Side-chain recognition between a minibinder and FliT

The binder covers a long, mostly helical surface of the flagellar protein FliT from Bacillaceae, where hydrophobic patches are bordered by charged side chains.

Target sequence: MNRLEAFSQTTKKLHELLQQQQNAEDRDEMIASINILIEKRAHLLTQIEPPFTEEEKKTGEELIPVNKEIQEMLSALFDQVKKDVKTVRQQKTTNTKYTNPYKNLSNYDGMFLDHKK

Starting binder, 64 residues in three helices: PPSFDDASDDDRRFYRRFRGMMLGNDSPETTAFNLRLLRDVFRKLLAGEPGALEEAERLLEEVD

Folding the sequences together gives this model.
């Protein structure tokens, strides 16, 4: 019995999920799925202790480069979301013009309302 | 089944390397945890929730 098999399957599923490019809306669901898989992976890891069979060590060694790729893809995704948070925070802090329909209405329809009344 | 005391040097070296890659500060687990926090604050910012700006400021300082 290879105790690393469930961990390997979970890791490979996480890798496959991260290879899918998504728009911002699907990204939110992708991040939720990532965290579910990460929690399962963390739980399975608590059950993996020495000594190991040669089969188990081989399975683990094959996952090390996969895990490195996962970390690189997660870091890229993290940087993108961090950039998006900074952008929206900046928009909310400096100007409501793009997100305030009443301000646009004031510049455009507010003049009509004020002058016609 | 063999115990920890029966583990070879090769077993312990593999385990240390394996766990180190899975649980370090640059691990997928740490990144995914912080990614969830960023996603949550991003949603709050888009929804205009009170306090979201302050939460985003605080979180960005910690992840930078």
């Amino acid at each position: 019995m290879n105790r690393l098999e469930a961990f390997s399957q979970t890791t490979k599923k996480l890798h496959e999920l991260l290879q899918q490019q998504q728009n911002a809306e699907d990204r939110d669901e992708m991040i939720a799925s990532i965290n579910i898989l990460i929690e399962k992976r963390a739980h399975l890891l608590t059950q993996i202790e020495p000594p190991f069979t040669e089969e188990e060590k081989k399975t683990g060694e094959e996952l090390i480069p996969v895990n490195k790729e996962i970390q690189e893809m997660l870091s890229a995704l993290f940087d993108q979301v961090k950039k998006d948070v900074k952008t929206v925070r900046q928009q909310k802090t400096t100007n409501t013009k793009y997100t305030n329909p009443y301000k646009n209405l004031s510049n455009y329809d507010g003049m009509f309302l004020d002058h016609k009344k | 089944p063999p115990s920890f005391d029966d583990a070879s040097d090769d077993d312990r070296r593999f385990y240390r390397r394996f766990r180190g890659m899975m649980l370090g500060n640059d691990s997928p687990e740490t990144t995914a945890f912080n990614l969830r926090l960023l996603r949550d604050v991003f949603r709050k910012l888009l929804a205009g929730e009170p306090g979201a700006l302050e939460e985003a400021e605080r979180l960005l300082e910690e992840v930078d």

Binder helix 1 lies against target F7, L45, I64 and the loop from I48 to F52. Helices 2 and 3 share the target stretch from F78 to K92, and helix 2 also reaches target D28, I31 and I38. All structures and binding effects here are computed, and none has been checked by experiment. Each mutant is compared with its parent, the best design up to that point.

1. M21→H alters a helix 1 residue that rests on target I64 and hydrogen-bonds through its backbone to target N67. The substitution is predicted to be binding-neutral, and the starting design remains the parent. Histidine preserves both contacts, which suggests that neither depends on the long, flexible methionine side chain.

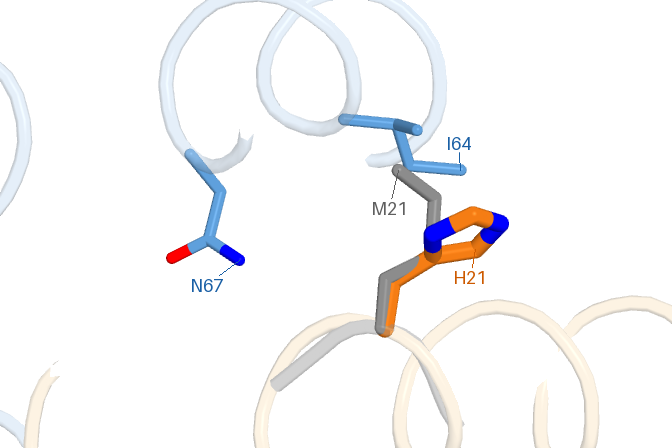
M21→H beside target I64 and N67, with the old side chain gray, the new one orange and target residues blue. Dashes in these pictures mark polar contacts in a single prediction; the text counts only contacts that most of the models share.

2. L45→I changes a leucine in binder helix 2 that lies against target V88 and makes a backbone hydrogen bond to target K92. With it in place, the modelled binder appears to underperform the parent, so leucine stays. Isoleucine only grazes target V85 and V88, and the hydrogen bond disappears, as does the salt bridge from binder D64 to target K86. Branching closer to the backbone probably spoils the fit, although both side chains are hydrophobic.

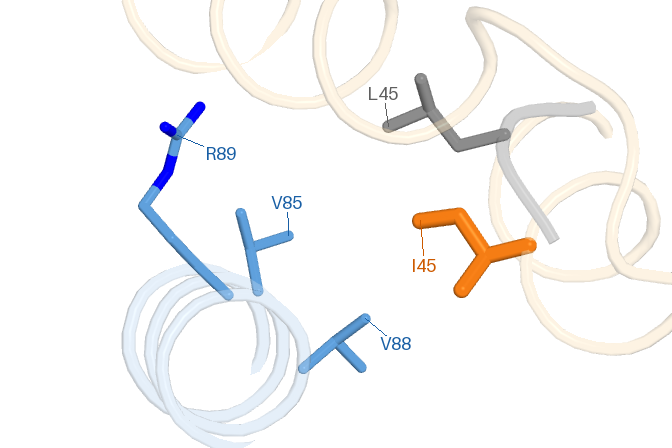
Binder L45→I with target V85, V88 and R89.

3. L60→W enlarges a helix 3 residue nestled among target K82, V85, K86 and R89. The change decreases the binder's predicted affinity and is dropped. Tryptophan keeps these neighbours except R89, while binder V41, L53 and D64 lose touch with target V85, K92 and K86, respectively. The bulky indole may prop this part of the interface apart.

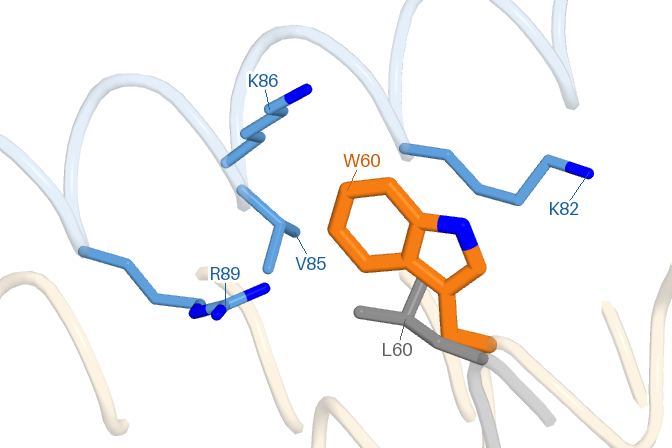
L60→W among target K82, V85, K86 and R89.

4. N34→Y replaces a helix 2 asparagine that touches target F78. The substitution is a predicted gain for binding, and this mutant becomes the parent. Tyrosine meets the same phenylalanine, probably offering it a broader, less polar face than the amide did. Binder L38 now reaches target V85 and binder L45 reaches target R89, which loses its salt bridge to binder E57. Binder R43 also pairs with target D28, but it does so in all the earlier mutants, so this is unlikely to explain the gain.

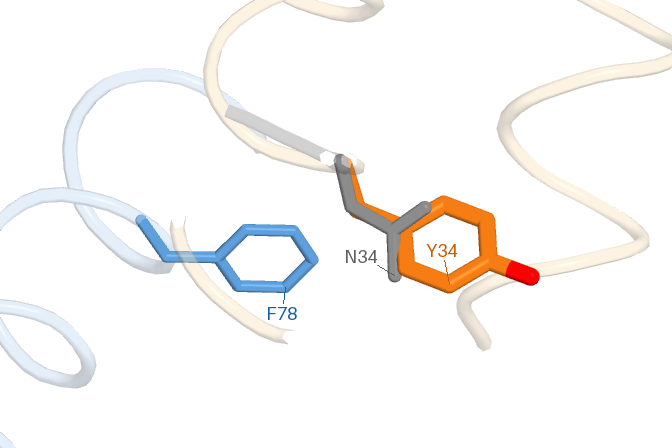
N34→Y next to target F78.

5. D26→N removes the charge from a binder loop residue whose backbone hydrogen-bonds to target Q71. Carrying it, the binder is predicted to fall far short of the parent, and aspartate is kept. Asparagine loses the bond and merely brushes target Q71 and F78. Helix 2 also settles differently, with binder L35 leaving target V81 and binder L38 leaving target F78. The aspartate may help shape the loop that positions this helix.

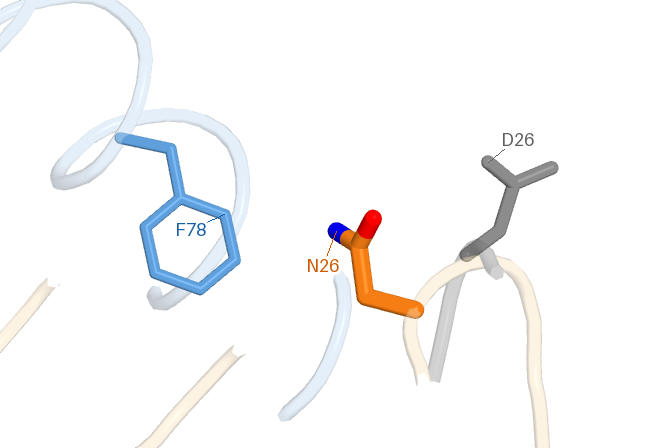
D26→N near target F78, with the old binder laid onto the new pose.

6. F4→H alters a residue in the binder's opening loop that leans on target P50. The change leaves predicted affinity essentially unaltered and is not adopted. Histidine finds no lasting partner, and binder A7 parts from target P51. These peripheral contacts with the prolines seem to contribute little.

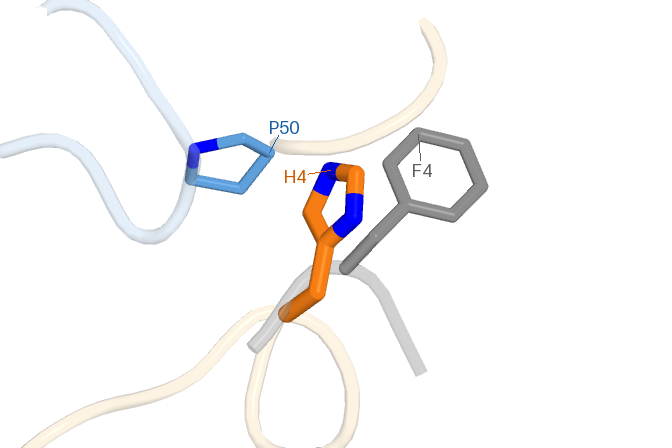
F4→H near target P50.

7. Y15→F removes the hydroxyl from a helix 1 ring that lies on target P50 and F52. The substitution is computed to be neutral for binding, so the parent stands. Phenylalanine covers the same residues and also touches target E49, suggesting that the hydroxyl is dispensable against this loop.

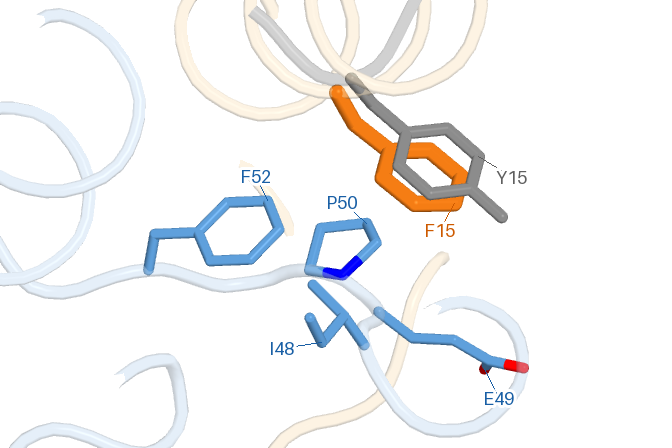
Y15→F against target I48, E49, P50 and F52.

8. P28→H + L45→Y changes both ends of binder helix 2. The proline only skims target I38, R41, N67, Q71 and L74, while the leucine contacts target V88 and R89 and bonds through its backbone to K92. With both in place, the modelled binder appears to underperform the parent by a wide margin, and neither is kept. Histidine hydrogen-bonds to target R41 and Q71 and presses against I38, I70 and L74. Tyrosine touches target V88 and K92 but lacks the backbone bond, as isoleucine did in mutant 2. Either substitution could be responsible, and the added hydrogen bonds do not rescue the pair.

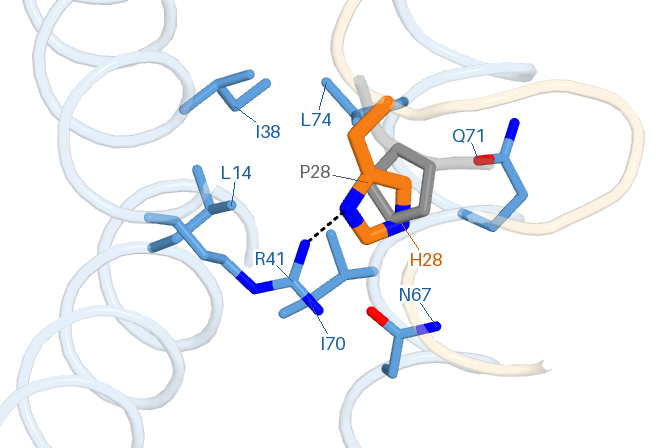
P28→H among target I38, R41, I70, Q71 and L74.

9. F42→L trims a helix 2 side chain that sits on target D84, V85 and V88. The change does not appreciably alter the binder's expected affinity, and phenylalanine is retained. Leucine reaches the same residues, so an aliphatic side chain seems able to cover this valine patch about as well as a ring.

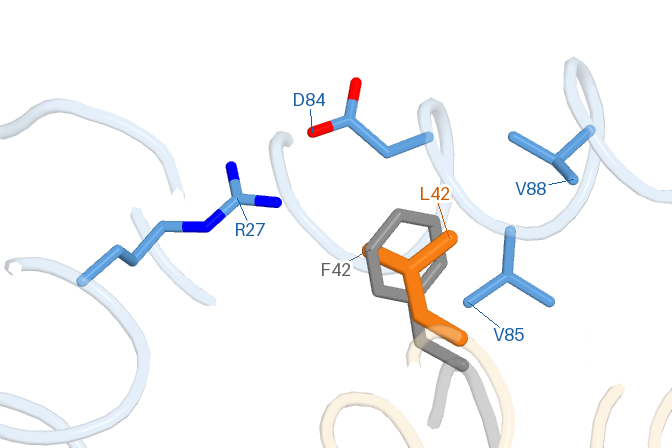
F42→L with target R27, D84, V85 and V88.

10. M21→A + R39→Q shortens the methionine that contacts target I64 and N67, and replaces a helix 2 arginine that lies along target D28 and I31, hydrogen-bonding to the D28 backbone. The pair is a predicted gain for binding, and both pass into the new parent. Alanine keeps the methionine's contacts and adds a backbone hydrogen bond to target Q71. Glutamine still touches target I31 and hydrogen-bonds to both R27 and D28. A neutral amide may suit the neighbourhood of target R27 better than another positive charge, and alanine may let the backbone approach more closely, but neither substitution is tested alone.

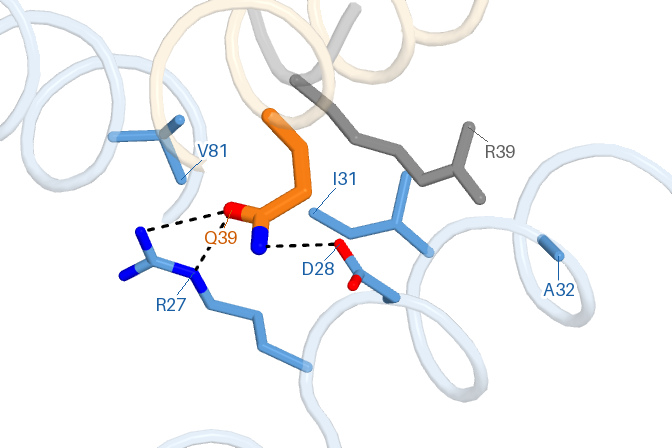
R39→Q beside target R27, D28 and I31.

11. Y15→H puts a smaller, more polar ring where tyrosine now touches target E49, P50 and F52. With histidine in place, the binder is predicted to match the parent, which is retained. The new ring stays on target P50 and F52 and hydrogen-bonds to the I48 backbone, while binder A7 loses target P51. Together with mutant 7, this suggests that several kinds of ring serve equally here.

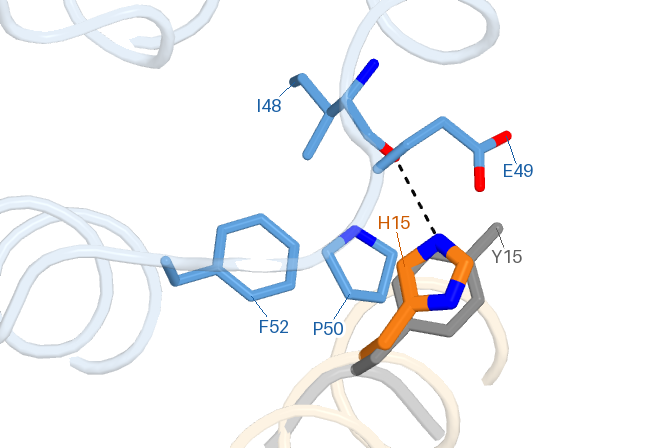
Y15→H against target I48, E49, P50 and F52.

12. F42→L + G48→D replaces the phenylalanine on target D84, V85 and V88, along with a binder loop glycine in glancing contact with target K92. The combination sharply decreases predicted affinity and is discarded. Leucine now meets target R27 and V81, aspartate has no stable partner, and contacts shift along helix 2. Because F42→L alone was neutral in the previous parent, suspicion falls on G48→D or on the pairing. Glycine may permit a turn between helices 2 and 3 that aspartate strains.

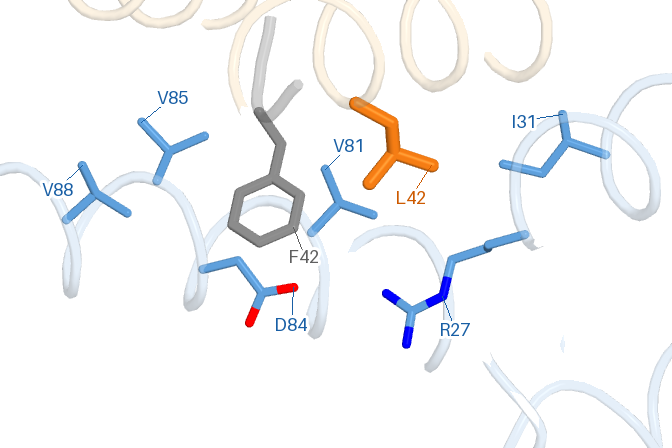
F42→L with target R27, V81, D84, V85 and V88.

13. L53→I + E57→D alters helix 3 opposite target R89, which the leucine contacts and the glutamate scarcely reaches. The pair is modelled as binding-neutral and is not carried forward. Isoleucine touches target R89 and K92, and aspartate forms a salt bridge with R89, but binder L60 loses its contact with that arginine. The changes may offset one another.

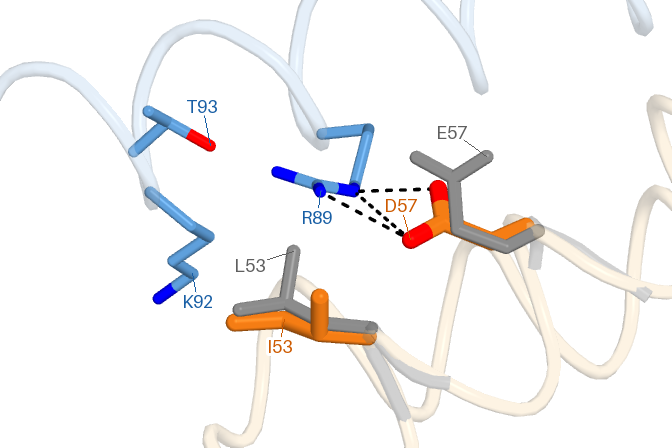
L53→I + E57→D near target R89, K92 and T93.

14. P2→N + V41→Y exchanges a binder loop proline that has no persistent target contact and a helix 2 valine that rests on target V85. With these in place, the binder is expected to underperform the parent, so both are dropped. Neither new residue holds on to the target. Binder A21 loses its bond to target Q71 and binder T31 leaves target F78, although binder E29 gains a salt bridge to target R41. Poor accommodation of the large tyrosine is the likelier cause, but the two effects are not separated.

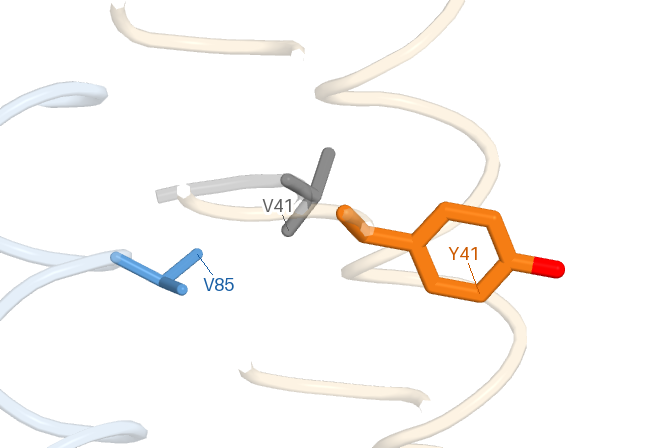
V41→Y near target V85.

15. R19→M + F42→L replaces a helix 1 arginine at the fringe of target L45, together with the phenylalanine on target D84, V85 and V88. The changes leave computed affinity about where it was, and the parent stands. Methionine settles against target L45, and leucine keeps the phenylalanine's partners. This supports the tolerance for leucine seen in mutant 9, while the added hydrophobic contact brings no evident benefit.

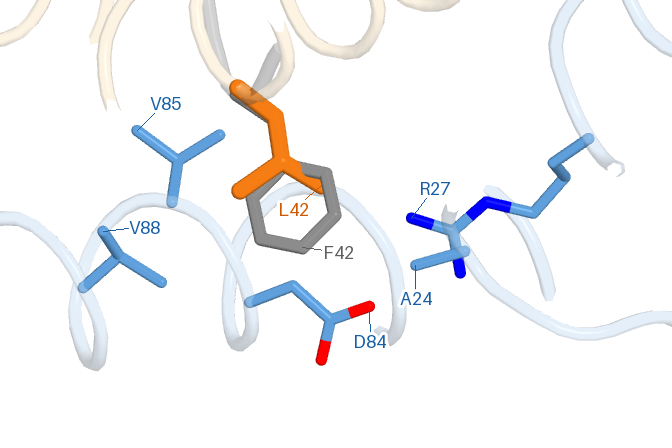
F42→L among target A24, R27, D84, V85 and V88.

16. D10→E + E57→D lengthens one binder acid and shortens another. The first, in helix 1, pairs with target K57 close to the like-charged target E54, and the second, in helix 3, hardly meets target R89. The pair is predicted to be neutral for binding and is not adopted. Binder E10 keeps both the attraction and the repulsion, while binder D57 bridges to target R89. As in mutant 13, that bridge brings no clear advantage, perhaps because water competes well for surface charges.

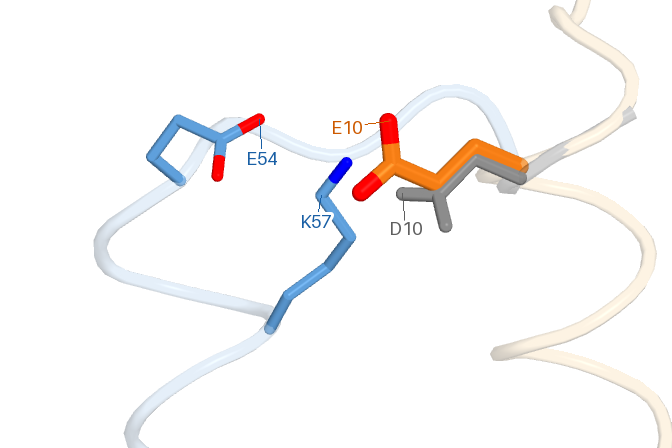
D10→E beside target E54 and K57.

The best design overall is mutant 10, which carries M21→A + N34→Y + R39→Q. Its interface is modelled with confidence, and it is predicted to bind far better than the starting design.

Final sequence: PPSFDDASDDDRRFYRRFRGAMLGNDSPETTAFYLRLLQDVFRKLLAGEPGALEEAERLLEEVD

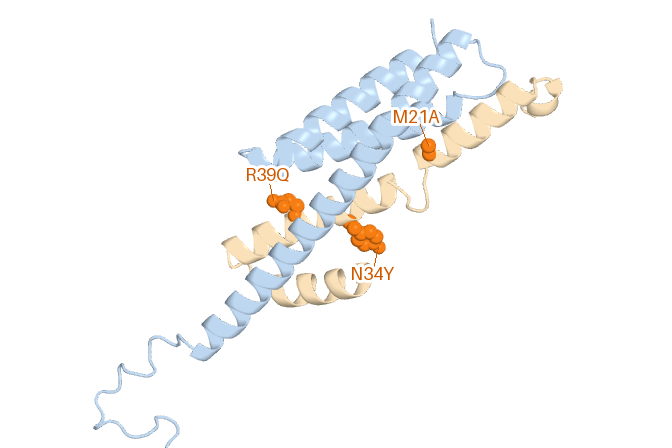
The whole final complex, with the target pale blue, the binder pale orange and the side chains of binder A21, Y34 and Q39 as orange spheres.

Against FliT, the predictions favor a closely fitted hydrophobic face with polar partners at its edges. Binder F14, F18 and M22 cover the patch around target F7, F52 and I64, while binder L35 and L38 flank target F78, though none of these was varied. The clearest single preference is for tyrosine over asparagine at binder position 34, against target F78. Alanine at binder position 21 and glutamine at 39 are favored as a pair, the amide facing target R27 and D28.

Around target V85, V88 and R89, the predictions favor hydrophobic side chains of moderate size: leucine at binder positions 45 and 60, probably valine at 41, and phenylalanine or leucine at 42. Binder positions 4 and 15 accept other rings, and an added salt bridge to target R89 offers little. The changes to avoid in the binder are tryptophan at 60, isoleucine at 45 and asparagine in place of the loop residue D26. On the weaker evidence of double mutants, the predictions also favor keeping binder P28 and G48 and avoiding tyrosine at 41 and 45.